The target is a bacterial AP2 domain protein, or possibly one domain of it: MGNEGGIKMTKKALERKLNELSIDKRAYDLNGGLPNETYCIEESNGKWYTYYSERGKRTSFNSFETEEEACQYFLDWLKYIFHI

The starting binder was a 126-residue nanobody: EVQLVESGGGVVQPGGSLRLSCAASGFSIRFFIMYWYRQAAGIERELIASISANGITKYVDSVKGRFTISRDNSENTMYLQMNSLRAEDTGLYYCARSVGFPGRGRPVTPADMDYWGQGTLVTVSS

Folding the sequences together gives this model.
């Protein structure tokens, strides 16, 4: 996907977009970990991950080489879950 | 443990109504897309309705206008109101949960569901 000179999807931009879409803040955690019943994005050792966290487990786990890829996937995923 | 338990199935005459329930335990339905599928004898499970985490509903054409999916997050329960029932509505009705993202432009399939209920039988017969 080409960069059209627009906004890079950073974690800060992702947070702003999720707020603009009025997605319930209780549904997601942008700092990862194992919060219960929460959609998560996490950075660790230069790689990025998305997953759903419940009962101490990660499901729907995906990995990405870049922040932009992970944040864009996460936004698309939550837009799908909420039908936005 | 995560469980989905359907109830409300039964025998009804054509033109009749039934209300199905899908009670969830071990998780809150609040942040999931919830689905109703049905399966007639000898065929694959068919998606019939879905409701998003924001309460946005979708239906297949064969049930649109006759069936209404709804959710009550405080009761952790999803419902399917079925009106104007027909013989072709006979089958085993399942609720299902998915957190997955099938991909842009890709339709959801049964493989995208991570939990299913046991099913409740609906028989429409005169």
């Amino acid at each position: 996907m080409g960069n059209e000179g627009g906004i890079k999807m950073t974690k800060k931009a992702l947070e702003r977009k999720l707020n603009e879409l009025s997605i319930d803040k209780r549904a997601y955690d942008l700092n990862g970990g194992l919060p219960n019943e929460t959609y998560c994005i996490e950075e660790s050792n230069g790689k990025w991950y998305t997953y759903y966290s419940e009962r101490g487990k990660r499901t729907s786990f995906n990995s990405f080489e870049t922040e932009e890829e992970a944040c864009q996937y996460f936004l698309d995923w939550l837009k799908y879950i909420f039908h936005i | 443990e995560v469980q989905l338990v359907e109830s409300g199935g039964g025998v009804v005459q054509p033109g009749g109504s039934l209300r199905l329930s899908c009670a969830a335990s071990g998780f809150s339905i609040r942040f999931f897309i919830m689905y109703w599928y049905r399966q007639a004898a000898g065929i694959e499970r068919e998606l019939i309705a879905s409701i998003s985490a924001n309460g946005i509903t979708k239906y297949v054409d064969s049930v649109k206008g006759r069936f209404t999916i709804s959710r009550d997050n405080s009761e952790n329960t999803m419902y399917l109101q079925m009106n104007s029932l027909r013989a072709e509505d006979t089958g085993l009705y399942y609720c299902a949960r998915s957190v997955g993202f099938p991909g842009r432009g890709r339709p959801v399939t049964p493989a995208d569901m991570d939990y299913w209920g046991q099913g409740t039988l609906v028989t429409v017969s005169s």

Residues are numbered sequentially along each chain, without an antibody numbering scheme. Every structure and outcome here was computed, and none was measured.

The site centered on a helical stretch of the target carrying Trp77, Tyr80, Ile81 and Phe82, followed by His83 in a loop. The binder's CDR2 lay against the end of this stretch, while its Ile33 and Phe101 both packed on target Tyr80. Binder Phe31 nestled among target Asp24, Arg26, Ala27 and Phe82. The target's strands added Tyr39, Tyr52 and Glu54. Each mutant was made from the best design so far, called the parent.

## Mutant 1: P102I

With P102I, predicted association with the target was on par with the parent. Proline at this CDR3 position rested against target Tyr80, and isoleucine did the same. Either nonpolar side chain seemed to suit the aromatic ring, and the parent was kept.

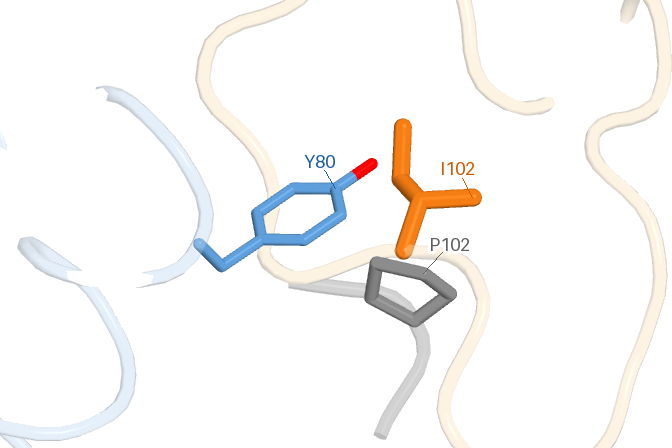
P102I beside target Tyr80, with the old side chain in gray, the new one in orange and the target in blue. Only one of the repeated predictions is pictured each time, with dashes for its possible hydrogen bonds; the text follows the consensus of the predictions, so the two can differ.

## Mutant 2: I56V

The I56V mutant showed essentially unchanged binding in the prediction and was not kept. Valine is one carbon smaller than isoleucine but still reached target His83 from CDR2, suggesting that the extra carbon added little.

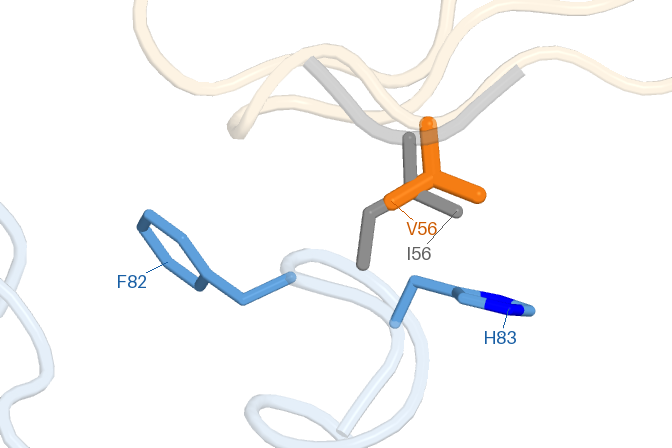
I56V with target Phe82 and His83.

## Mutant 3: R97E

R97E brought no real change in computed affinity, so the parent stayed. Arg97 in CDR3 had formed a salt bridge with target Glu54, whereas glutamate found no steady partner. Elsewhere, binder Ser28 and Val99 gained packing on target Glu37 and Tyr39, respectively, and binder Asp114 no longer sat near the like charge of target Glu54. These shifts may have offset the lost bridge.

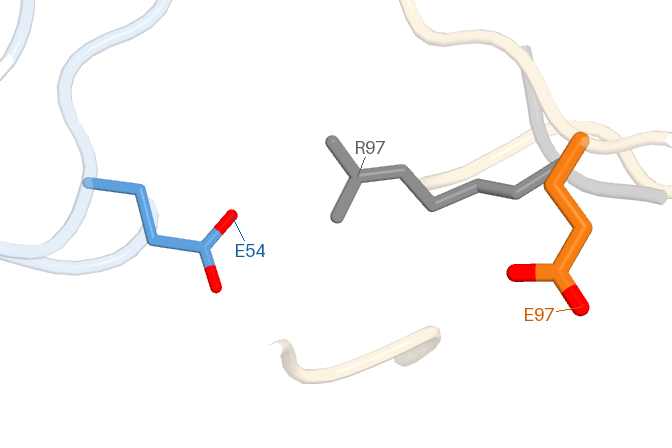
R97E with target Glu54.

## Mutant 4: F27K/I33R

With F27K/I33R in CDR1, the modelled binder plausibly bound worse, and the pair was dropped. Phe27 had only grazed target Glu37 and Glu54, while lysine packed against the latter. Arg33 kept isoleucine's contacts with target Tyr80 and Ile81 and added a hydrogen bond to the Tyr80 backbone, but lost target His83. Placing a charge against this largely nonpolar patch may have been costly, though neither substitution was tested alone.

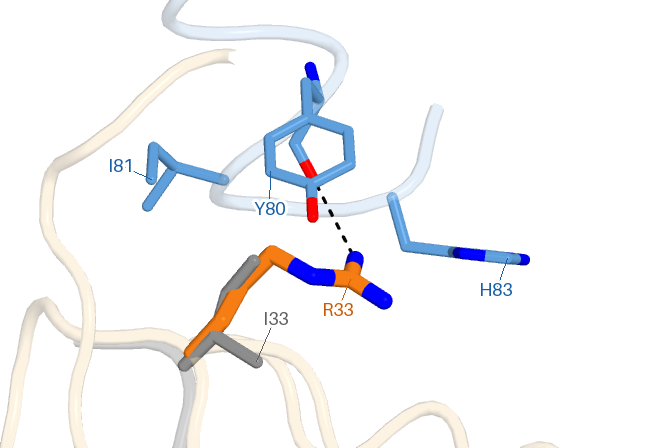
I33R with target Tyr80, Ile81 and His83.

## Mutant 5: N54D/R97F

For the binder carrying N54D/R97F, predicted association was strongly disfavored relative to the parent, which was retained. In the parent, Asn54 in CDR2 lay against target Phe82, and Arg97 paired with target Glu54. The mutant could not be placed reliably on the target, so there were no new contacts to interpret or to show which substitution mattered.

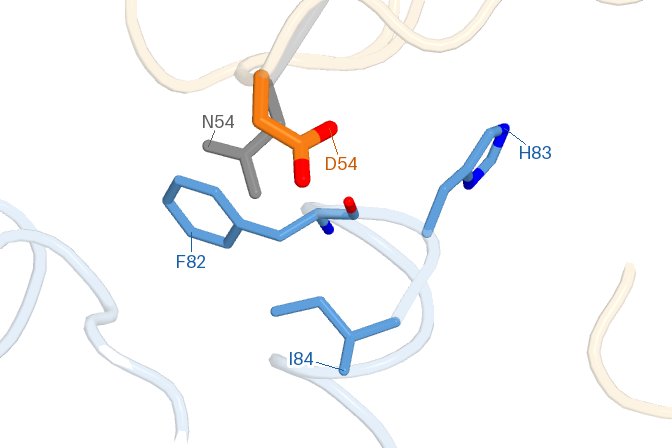
N54D laid onto the parent's pose, with target Phe82, His83 and Ile84.

## Mutant 6: I33L/P102F

The I33L/P102F mutant showed poorer predicted binding and was set aside. Leucine at binder position 33 still touched target Tyr80 and His83 but lost Ile81, while Phe102 took over proline's contact with target Tyr80. Isoleucine's branching may fit the helix better, although the bulkier Phe102 could also have been responsible.

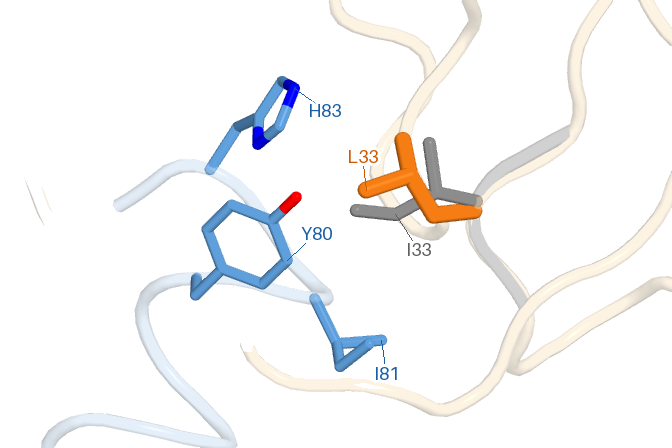
I33L with target Tyr80, Ile81 and His83.

## Mutant 7: F32V

F32V gave a large gain in computed affinity and became the new parent. Phe32 in CDR1 had packed against target Tyr52, whereas the smaller valine only brushed Tyr39 and Tyr52. Binder Val99 now reached target Tyr39, and binder Asp114 was no longer close to target Glu54.

Removing the ring may have let the loops settle more comfortably against the target's strands. However, both secondary shifts also appeared in mutants 3 and 4 without a benefit, so they do not explain the gain by themselves.

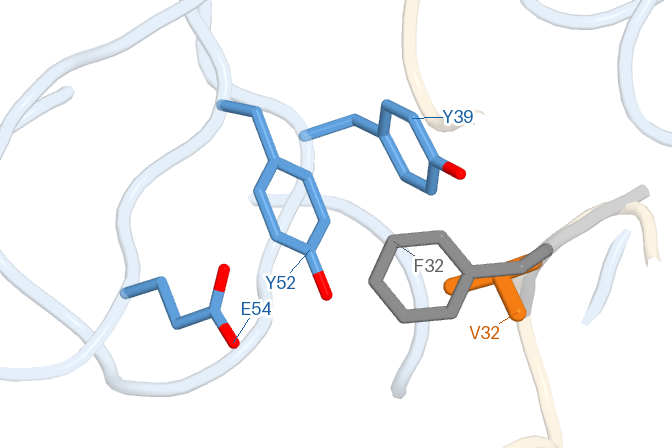
F32V with target Tyr39, Tyr52 and Glu54.

## Mutant 8: R97H

With R97H in place, the binder plausibly bound worse in the model, and Arg97 stayed. Histidine, shorter and usually uncharged, lost the salt bridge to target Glu54 and made no lasting contact instead. Losing that bridge had been tolerated in mutant 3, so its value may depend on context: the Val32 parent already had some of the shifts that might have compensated there.

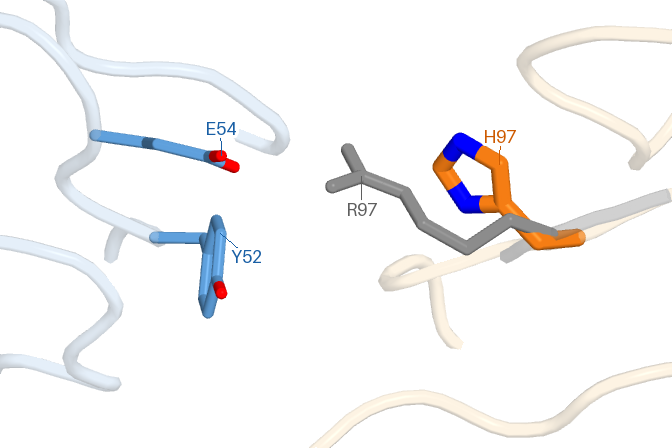
R97H with target Tyr52 and Glu54.

## Mutant 9: I56V/P102I

For I56V/P102I, predicted association was favored over the parent, and both substitutions were carried forward with F32V. Binder positions 56 and 102 still packed on target His83 and Tyr80, respectively. Binder Tyr35 lost its hydrogen bond to target Tyr80, and binder Ser52 eased away from target Phe82 and His83. These contacts do not account for the improvement, and each substitution alone had been neutral in the starting design.

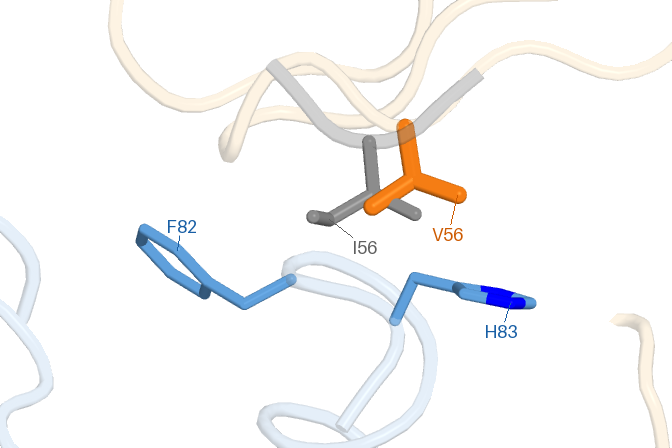
I56V with target Phe82 and His83.

## Mutant 10: G100D/I102L

The G100D/I102L mutant showed about the same predicted binding, leaving the parent in place. Gly100 in CDR3 had skimmed the target, while aspartate formed a hydrogen bond to target Ser60. Leu102 kept the packing on target Tyr80, and binder Tyr35 and Ser52 regained their earlier contacts. A new hydrogen bond may only repay the cost of taking a charged group out of water.

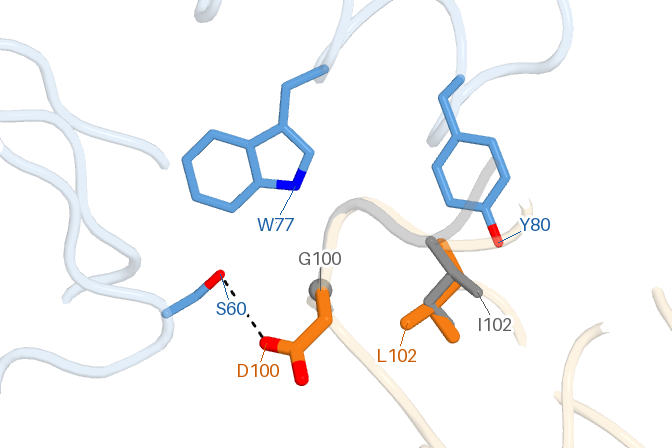
G100D/I102L with target Ser60, Trp77 and Tyr80.

## Mutant 11: S52I

S52I caused a large loss in computed affinity and was rejected. Ser52 in CDR2 had lightly touched target Ile81, Phe82 and His83. Isoleucine packed on the last two, and binder Asn54 gained a hydrogen bond to the backbone of target Phe82. The added contacts do not explain the loss, but a bulky, branched side chain may have strained the fit of CDR2.

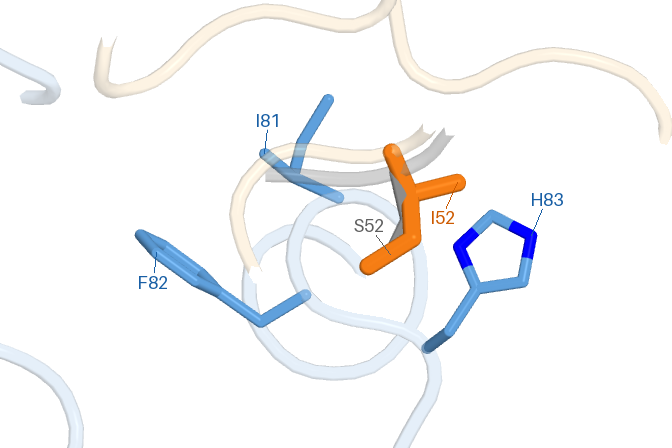
S52I with target Ile81, Phe82 and His83.

## Mutant 12: S28P

With S28P, the modelled binder plausibly held the target less well, so serine was kept. The backbone of Ser28 in CDR1 had formed a hydrogen bond with target Glu37, whereas proline merely packed there. Proline lacks a backbone NH and restricts loop shape, and either property could have cost that bond.

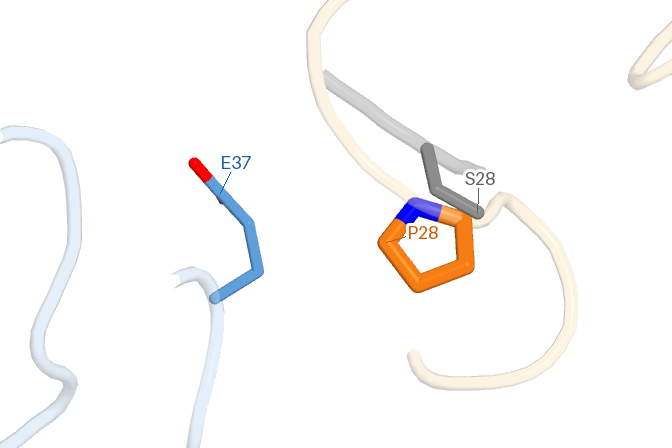
S28P with target Glu37.

## Mutant 13: M34L/G103S

For the binder carrying M34L/G103S, predicted association matched the parent, and neither substitution was adopted. Position 34 in CDR1 made no steady target contact as methionine or leucine. In CDR3, serine gave up only Gly103's faint touch on target Tyr80, so little changed at the interface.

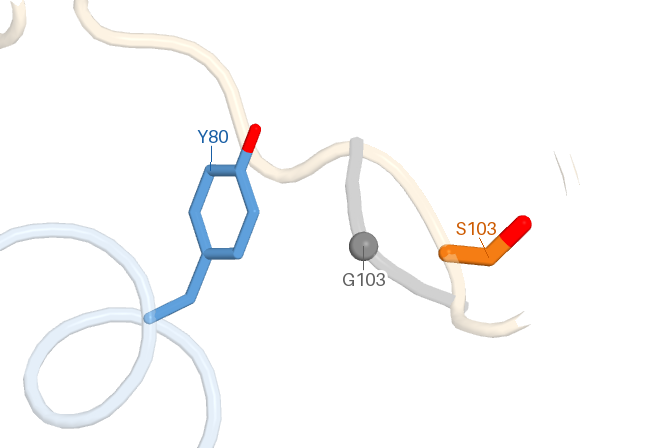
G103S with target Tyr80.

## Mutant 14: G103Y

The G103Y mutant showed no appreciable change in predicted binding and was not kept. Glycine had grazed target Tyr80, but the much larger tyrosine found no stable partner. As with serine, the side chain seemed to lie outside the interface.

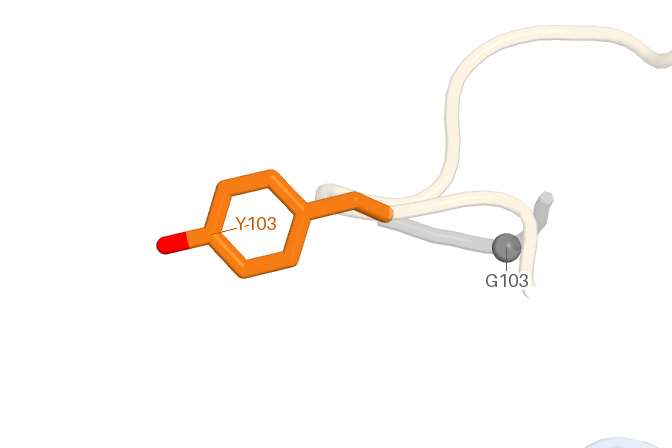
G103Y with the parent laid onto the new pose and no target residue close enough to draw.

## Mutant 15: V56I/G100D

V56I/G100D left computed affinity about level, and the parent stood. Binder Ile56 packed on target His83 as valine had, and Asp100 again replaced glycine's light contacts with a hydrogen bond to target Ser60. The contacts of binder Tyr35 and Ser52 returned too, with no net benefit, as in mutant 10.

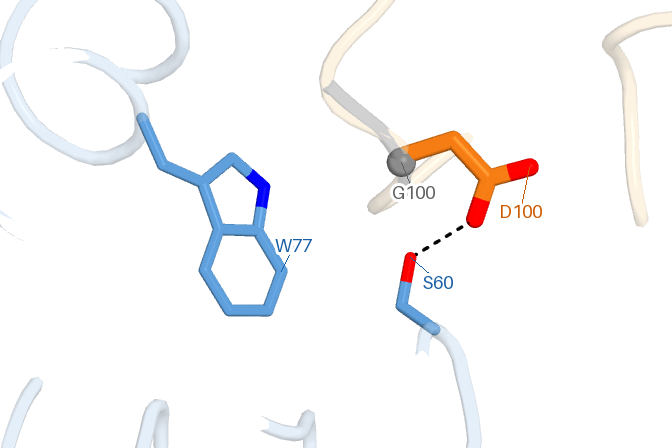
G100D with target Ser60 and Trp77.

## Mutant 16: V108A

With V108A in place, the binder plausibly bound about the same in the model, and valine was retained. Val108 in CDR3 had scarcely reached target Tyr80, and alanine made no steady contact, so there was probably little to lose.

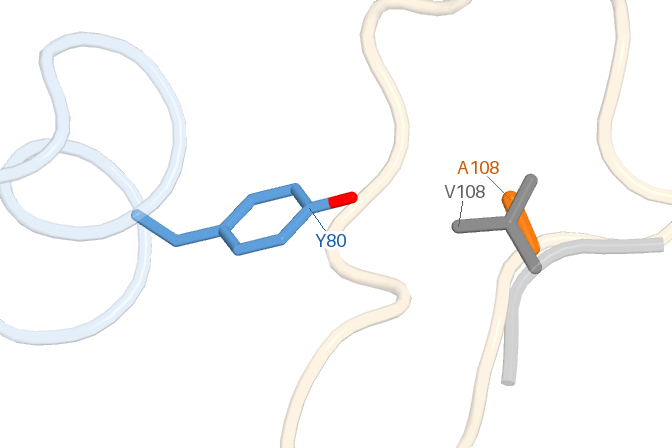
V108A with target Tyr80.

## The final design and what the target wants

The best design overall was mutant 9, carrying F32V/I56V/P102I: EVQLVESGGGVVQPGGSLRLSCAASGFSIRFVIMYWYRQAAGIERELIASISANGVTKYVDSVKGRFTISRDNSENTMYLQMNSLRAEDTGLYYCARSVGFIGRGRPVTPADMDYWGQGTLVTVSS

It was predicted to bind far better than the starting nanobody, and its interface was modelled with confidence.

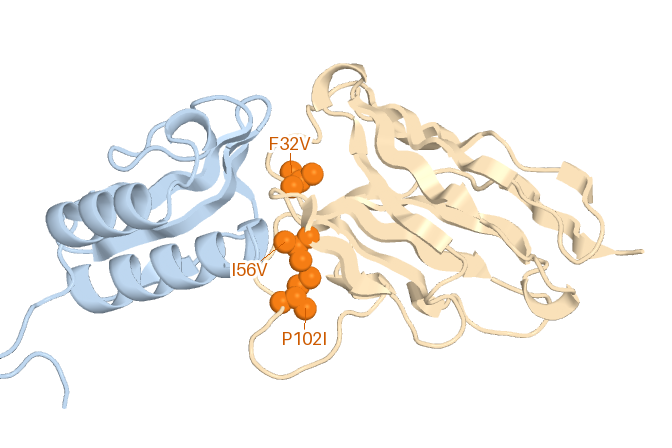
The final complex, with the target in pale blue, the binder in pale orange and the side chains changed by F32V/I56V/P102I as orange spheres.

The predictions favor a binder that covers the target's helix, and the residues just beyond it, with mostly nonpolar side chains. Binder Ile33, Phe101 and Ile102 gathered around target Tyr80, while binder Ala53, Asn54 and Val56 followed target Ile81, Phe82 and His83. The binder's aromatic Phe31 covered the patch around target Ala27, and its Val99 met target Tyr39 and Tyr52. Backbone hydrogen bonds at binder positions 28, 31, 53 and 99 accompanied this packing, as did salt bridges from binder Arg30 and Arg97 to target Asp24 and Glu54.

The clearest predicted preference was for valine over phenylalanine at binder position 32. With valine there, the predictions favor Val56 and Ile102 as a pair, a small serine at 52 and arginine at 97. They argue against isoleucine at 52, proline at 28 and histidine at 97. Replacing binder Ile33 or Asn54 also looks risky, though that evidence came only from double mutants. The substitutions tried at binder positions 34, 100, 103 and 108 offered no predicted gain, even when they added a hydrogen bond.